Q: The target is a HicB-like antitoxin domain-containing protein from the Terrabacteria group: MRYTVVIEKGETSYGAYVPDLPGCIAVGETLEEVKTLIAEAIEFHLEAILEDGLPIPQPTSIAHEVEVLN

The starting binder is a nanobody, numbered sequentially along its chain: EVQLVESGGGVVQPGRSLRLSCAASGFAISDSYLHWVRQAPGKGLEWIGNIFPDGKTRYNPSLKSLVTISRDDSTNTLYLQMNSLRAEDTAIYYCAKIKPNGSFYLGSRKNAYWGKGTLVTVSS

Backbone model:
Amino acid sequence: MRYTVVIEKGETSYGAYVPDLPGCIAVGETLEEVKTLIAEAIEFHLEAILEDGLPIPQPTSIAHEVEVLN
Amino acid sequence: EVQLVESGGGVVQPGRSLRLSCAASGFAISDSYLHWVRQAPGKGLEWIGNIFPDGKTRYNPSLKSLVTISRDDSTNTLYLQMNSLRAEDTAIYYCAKIKPNGSFYLGSRKNAYWGKGTLVTVSS
């Protein structure tokens, strides 16, 4: 099962969020760090959903890149 | 030192609106990932939404039409506007800042700076 992650570069940090898992967010100083942190956050988020007896949200979001003129 | 102080809670009638404030010190909110979360009596934490450093916002889909997050960089204050309040919106409302190299997820109080919360009671 794969969840789409969106990573946003800020001035001093990277933020990652998961469109299909509201409230699952990570912040890191580097791209590699934030990738690691969001992967761990997803696992903990899903464990918490399961502990609460709630259904696992299905991954329905897809990332698509579109080239535009500069 | 990072500090977050929520205010604006109180008793409000169903159907009314309320704006909560979160005064931040020790950091610039314009450089931060900031969140609003709430906890109803006897319930777990519920994520309301967040604001990104560039000012974009995201919301819990179940609350998206009822809430708006904004900030005022000049006063270093985060806001939560809530409309059409219902009895189930009764909760302690917290603002939170993700620590450097941290994460936020359902059920987590670790890895973030939290305020003490402000109580909102929706009652007729």
């Amino acid at each position: 099962m794969r969840y789409t992650v969106v990573i946003e570069k800020g001035e001093t940090s990277y933020g990652a969020y998961v469109p299909d898992l509201p409230g699952c967010i990570a912040v890191g100083e580097t791209l590699e760090e934030v990738k690691t942190l969001i992967a761990e956050a997803i696992e903990f988020h899903l464990e918490a959903i399961l502990e609460d007896g709630l259904p696992i949200p299905q991954p329905t979001s897809i990332a698509h890149e579109v080239e535009v003129l500069n | 030192e990072v500090q977050l102080v929520e205010s604006g809670g109180g008793v409000v009638q169903p159907g009314r609106s309320l704006r909560l404030s979160c005064a931040a010190s020790g950091f610039a909110i314009s450089d931060s990932y900031l969140h609003w979360v709430r906890q109803a009596p006897g319930k777990g934490l519920e994520w309301i939404g967040n604001i990104f450093p560039d000012g974009k916002t995201r919301y819990n889909p179940s609350l998206k039409s009822l809430v708006t997050i904004s900030r005022d960089d000049s006063t270093n204050t985060l806001y939560l506007q809530m409309n059409s309040l219902r009895a189930e919106d009764t909760a302690i409302y917290y603002c939170a800042k993700i620590k450097p190299n941290g994460s936020f997820y359902l059920g987590s109080r670790k890895n973030a700076y939290w305020g003490k919360g402000t109580l909102v009671t929706v009652s007729s």

Where do they meet?

A: The site spans target strands carrying E8, G15, Y17 and I25 to V27, the loop from P22 to C24, and a helical surface including F44 and H45. The binder's CDR1 and CDR2 cover the strands, while CDR3 pairs its backbone with target I25 and V27 and reaches the helix. All structures and effects on binding here are computed predictions, not measurements.

Q: What does R58W do to the binder?

A: It is predicted to be neutral. In this CDR2 position, tryptophan lies against target Y17 just as arginine does. The starting design stays.

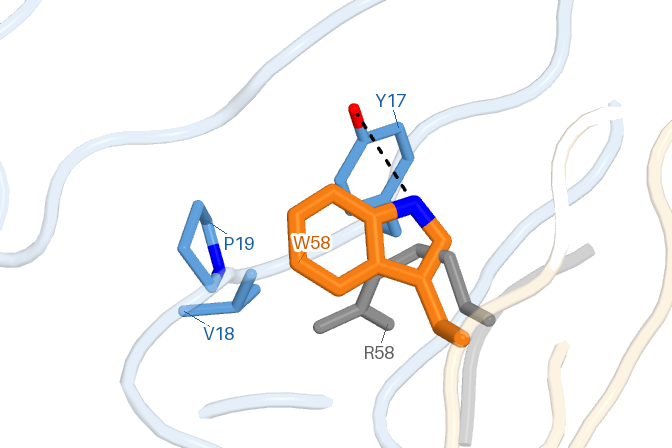
R58W beside target Y17, with the old side chain gray, the new one orange and target residues blue. Only one of the repeated predictions is pictured each time, with dashes for its possible hydrogen bonds; the text goes by what most predictions agree on, which may be fewer bonds.

Q: And D54S/R58N?

A: Predicted affinity is about the same, so neither swap is kept. Serine replaces a like-charge encounter with target E8 by a hydrogen bond, but binder N58 leaves target Y17 and binder K56 loses its salt bridge to E8. Gains and losses may cancel.

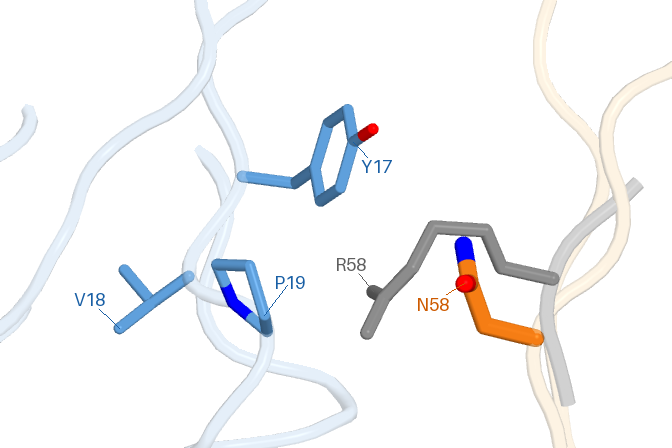
R58N near target Y17, V18 and P19.

Q: What about Y33I/N101D/Y105F?

A: Predicted affinity is lower. Originally, binder Y33 and N101 hydrogen-bond to the backbones of target G15 and E29 respectively, and binder Y105 rests on the helix. The mutant cannot be placed reliably, so its contacts offer no explanation.

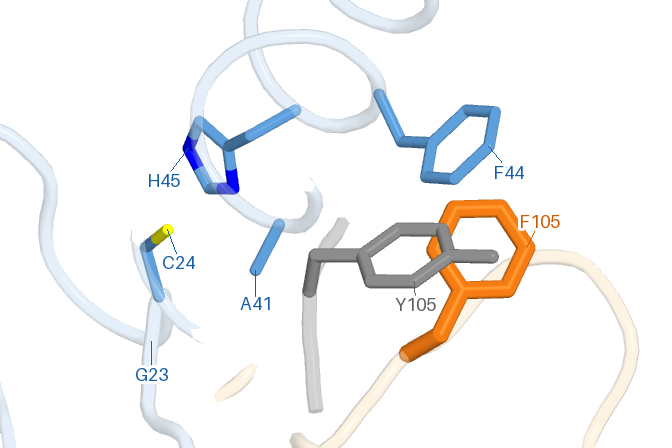
Y105F overlaid on the earlier design's pose, near target A41, F44 and H45.

Q: How does Y33F/F104M fare?

A: The pair is predicted to be neutral and is not kept. F33 gives up the hydrogen bond to target G15 but still covers G15 and V27, suggesting the ring matters more than the hydroxyl. M104 retains the backbone bond to target I25.

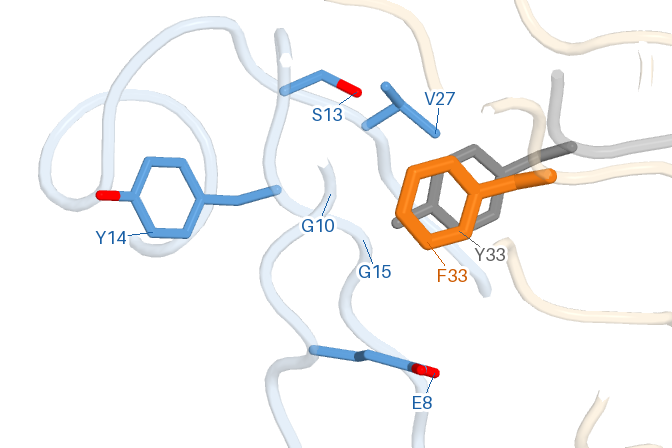
Y33F beside target Y14, G15 and V27.

Q: And Y33D/S103L/Y105W?

A: This mutant is predicted to be deleterious, and its position on the target is uncertain. Aspartate puts a charge where a ring covered target G15 and V27, while the other swaps add bulk near target A26 and the helix. Any of these could be responsible.

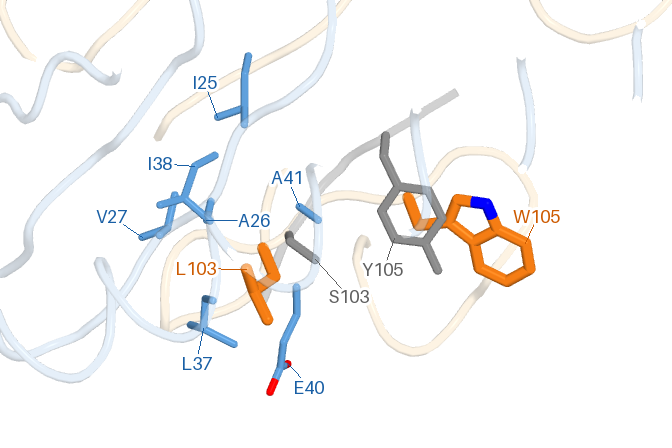
Y105W and S103L overlaid on the earlier pose, near target A26, L37 and A41.

Q: What happens with F104Y?

A: Predicted affinity is higher, making this the best design so far. Residue 104 keeps the same backbone bond to target I25, so its own contacts do not explain the gain. Small adjustments elsewhere may: binder D31 and Y33 gain hydrogen bonds to target T12 and S13, and binder F52 reaches target G15, although the binder's K56 salt bridge goes.

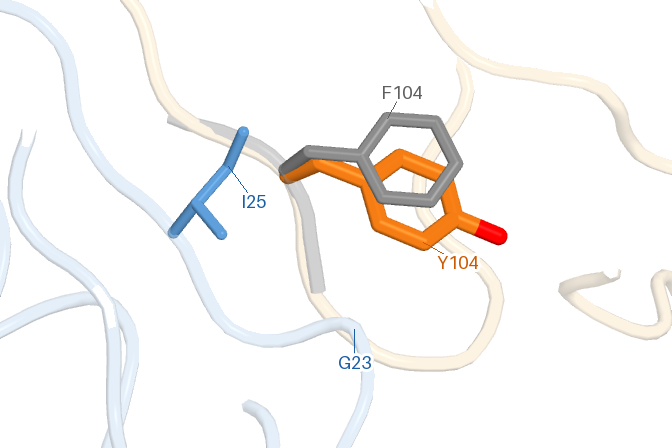
F104Y near target G23 and I25.

Q: What does D54N do on that background?

A: It lowers predicted affinity. The amide removes a negative charge beside target E8 and hydrogen-bonds to it, which looks favorable. However, binder F52 loses contact with target G15 and I25, and that may outweigh the new bond.

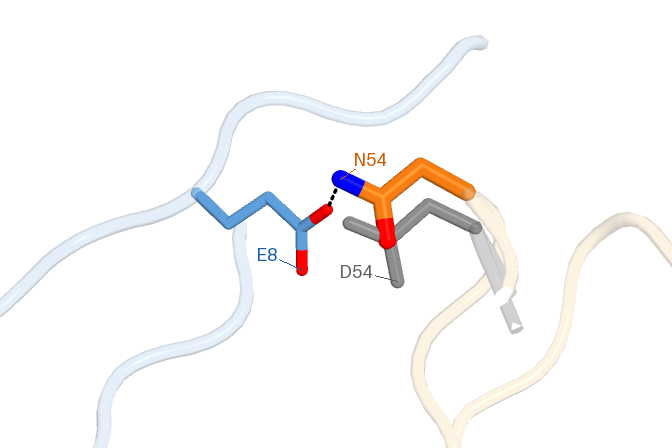
D54N beside target E8.

Q: And D54S/K56N?

A: Predicted affinity is much higher, and both swaps join F104Y. Before, binder D54 set its charge against target E8 and K56 only grazed it. Now S54 and N56 both hydrogen-bond to that glutamate, and binder F52 extends onto target A16. Two short, neutral donors seem to suit this spot, though neither swap can be credited alone.

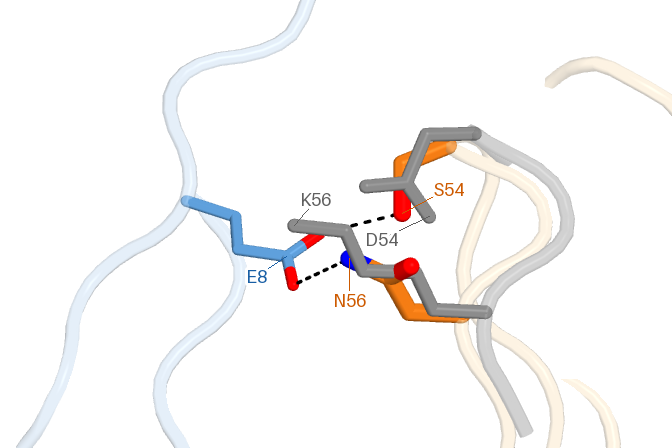
D54S and K56N beside target E8.

Q: How about R58V/Y105W?

A: The pair is predicted to be strongly deleterious. Valine still touches target Y17 but cannot make the salt bridge that binder R58 now forms with target E8. Tryptophan shifts along the target helix from A41 toward A48, and binder F52 comes off target A16 and I25. Either swap might unsettle the fit.

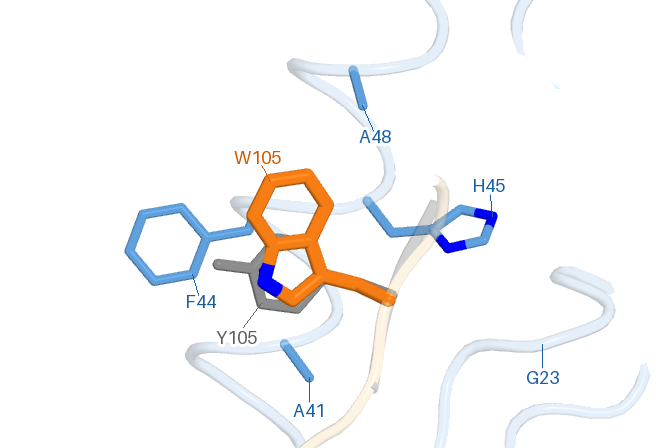
Y105W near target A41, F44, H45 and A48.

Q: What comes of H35W/S103P/Y105I?

A: Predicted affinity is far lower. W35 still meets target I25, but P103 leaves target A26 for E40 and F44, and I105 keeps only F44 of its helix partners. Binder N101 also loses its bond to target E29. Proline may distort the stretch of CDR3 that pairs with the target strand, though its effect is not isolated.

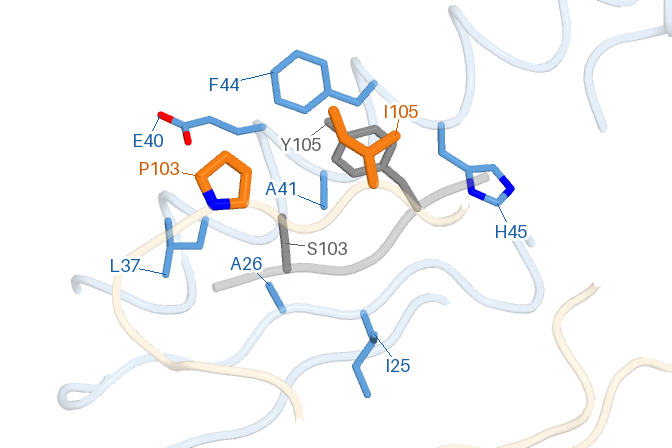
S103P and Y105I near target A26, E40, F44 and H45.

Q: And R58F/G102S/L106P?

A: This mutant is predicted to be beneficial, and all three swaps enter the best design so far. F58 lies against target Y17 without the salt bridge, and S102 preserves the backbone bond to target V27. L106 touched target H45, A48 and I49, whereas P106 nestles against G23, C24 and H45, giving up a backbone bond to H45. Binder S103 also gains target L37, while binder Y105 leaves A41. Proline may hold the loop in a useful shape, but the gain belongs to the trio.

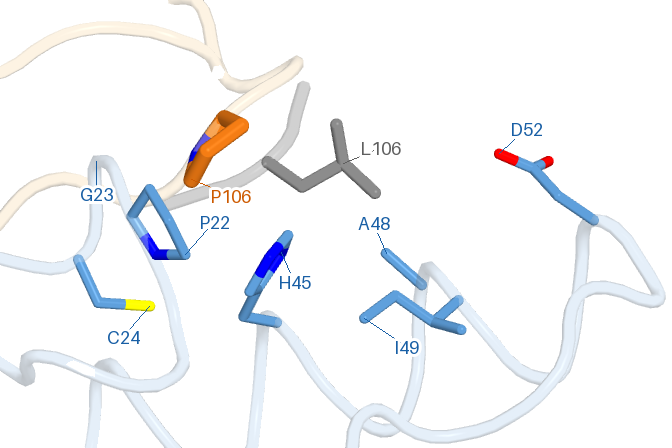
L106P near target G23, C24, H45, A48 and I49.

Q: What does P106Q do?

A: Predicted affinity is much lower. Glutamine restores the backbone bond to target H45 and reaches A48, but leaves G23 and C24, and binder S103 loses target L37. Proline's fit against the target loop appears to be worth more than that bond.

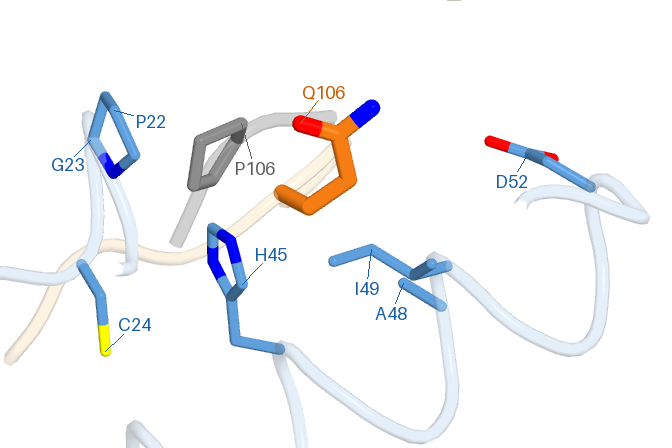
P106Q near target G23, C24, H45 and A48.

Q: And H35M/F52W/P106M?

A: Together they are predicted to be strongly deleterious. Binder positions 35 and 52 both lose target I25, although binder W47 and I98 pick it up. M106 stretches along the helix to target D52 and abandons G23 and C24. Changes in either region could contribute.

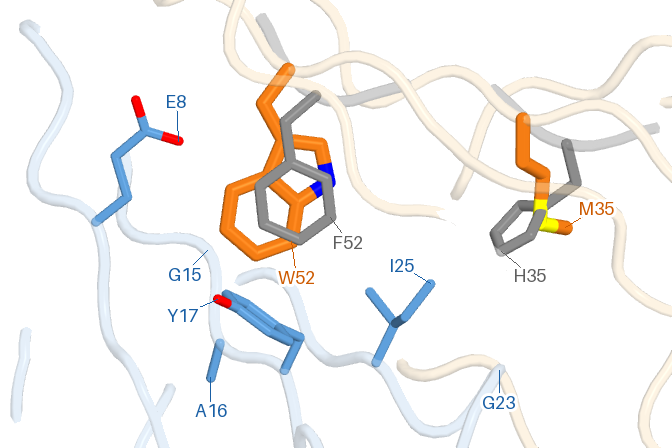
F52W and H35M near target E8, G15, Y17 and I25.

Q: How does P106V compare?

A: Its predicted affinity is lower. Valine is compact and nonpolar like proline, yet it touches only target H45, and binder S103 again loses target L37. This suggests that proline's ring and constrained backbone matter beyond its size.

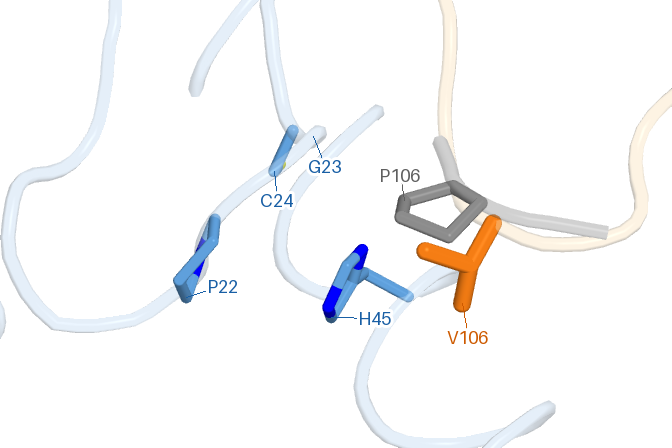
P106V near target G23, C24 and H45.

Q: What about Y105R?

A: The swap is predicted to be deleterious. Arginine meets target F44 and H45 just as tyrosine does, so the contacts do not explain the drop. Possibly a rigid ring suits those aromatic neighbors better than a flexible, charged chain.

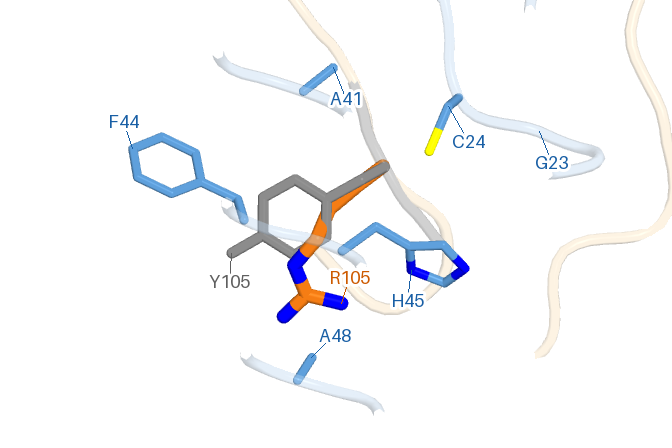
Y105R beside target F44 and H45.

Q: And Y33V/N101S/S103D?

A: Predicted affinity is far lower, and no reliable arrangement of the complex emerges. In the best design so far, binder Y33 engages target S13, G15 and V27, binder N101 holds target V27, E29 and E33, and binder S103 sits on target A26 and L37. Shortening the first two and placing a charge against that nonpolar pair could each hurt.

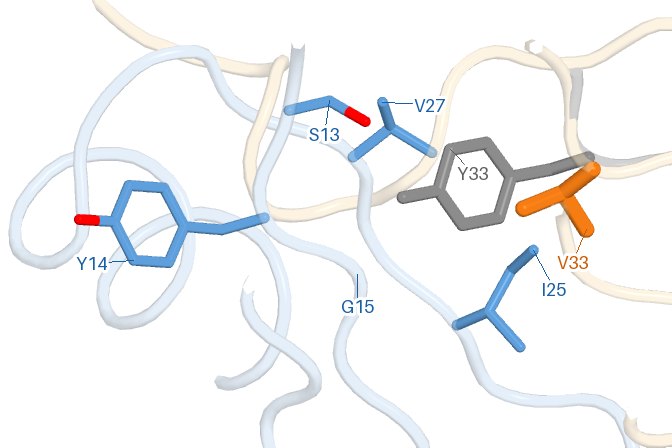
Y33V overlaid on the earlier pose, near target S13, G15 and V27.

Q: What is the effect of D31E/F52G?

A: It is predicted to be strongly deleterious, again with an uncertain placement. Binder D31 only brushes target T12, whereas binder F52 spans target E8, G15, A16, Y17 and I25. Losing that ring is the likelier cause, though the swaps are not separated.

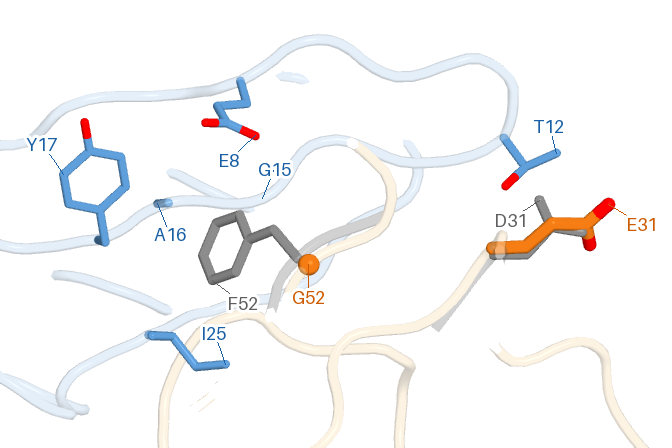
F52G and D31E overlaid on the earlier pose, near target E8, T12, Y17 and I25.

Q: Which design is best overall?

A: The one carrying D54S/K56N/R58F/G102S/F104Y/L106P. Its predicted affinity is far higher than the starting design's, and its interface is modelled with confidence.

Its sequence is: EVQLVESGGGVVQPGRSLRLSCAASGFAISDSYLHWVRQAPGKGLEWIGNIFPSGNTFYNPSLKSLVTISRDDSTNTLYLQMNSLRAEDTAIYYCAKIKPNSSYYPGSRKNAYWGKGTLVTVSS

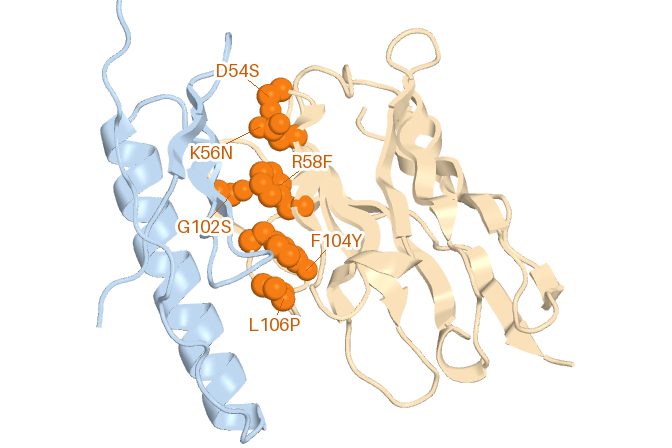
The final complex, with the target pale blue, the binder pale orange and side chains that differ from the start as orange spheres.

Q: What does this target want from a binder?

A: The predictions favor aromatic rings at binder positions 33 and 52 over the target strands, and tyrosine at 105 against target F44 and H45. Beside target E8, they favor the neutral pair S54 and N56, although a hydrogen bond from position 54 alone is not enough. Position 58 accepts arginine or an aromatic ring against target Y17.

In CDR3, they favor backbone pairing with target I25 and V27, tyrosine over phenylalanine at 104, and proline at 106 against target G23, C24 and H45. They argue against glutamine or valine at 106 and arginine at 105. Mutants that remove the ring at 33 or 52, or replace H35, N101 or S103, also have lower predicted affinity, though that evidence comes only from combined swaps.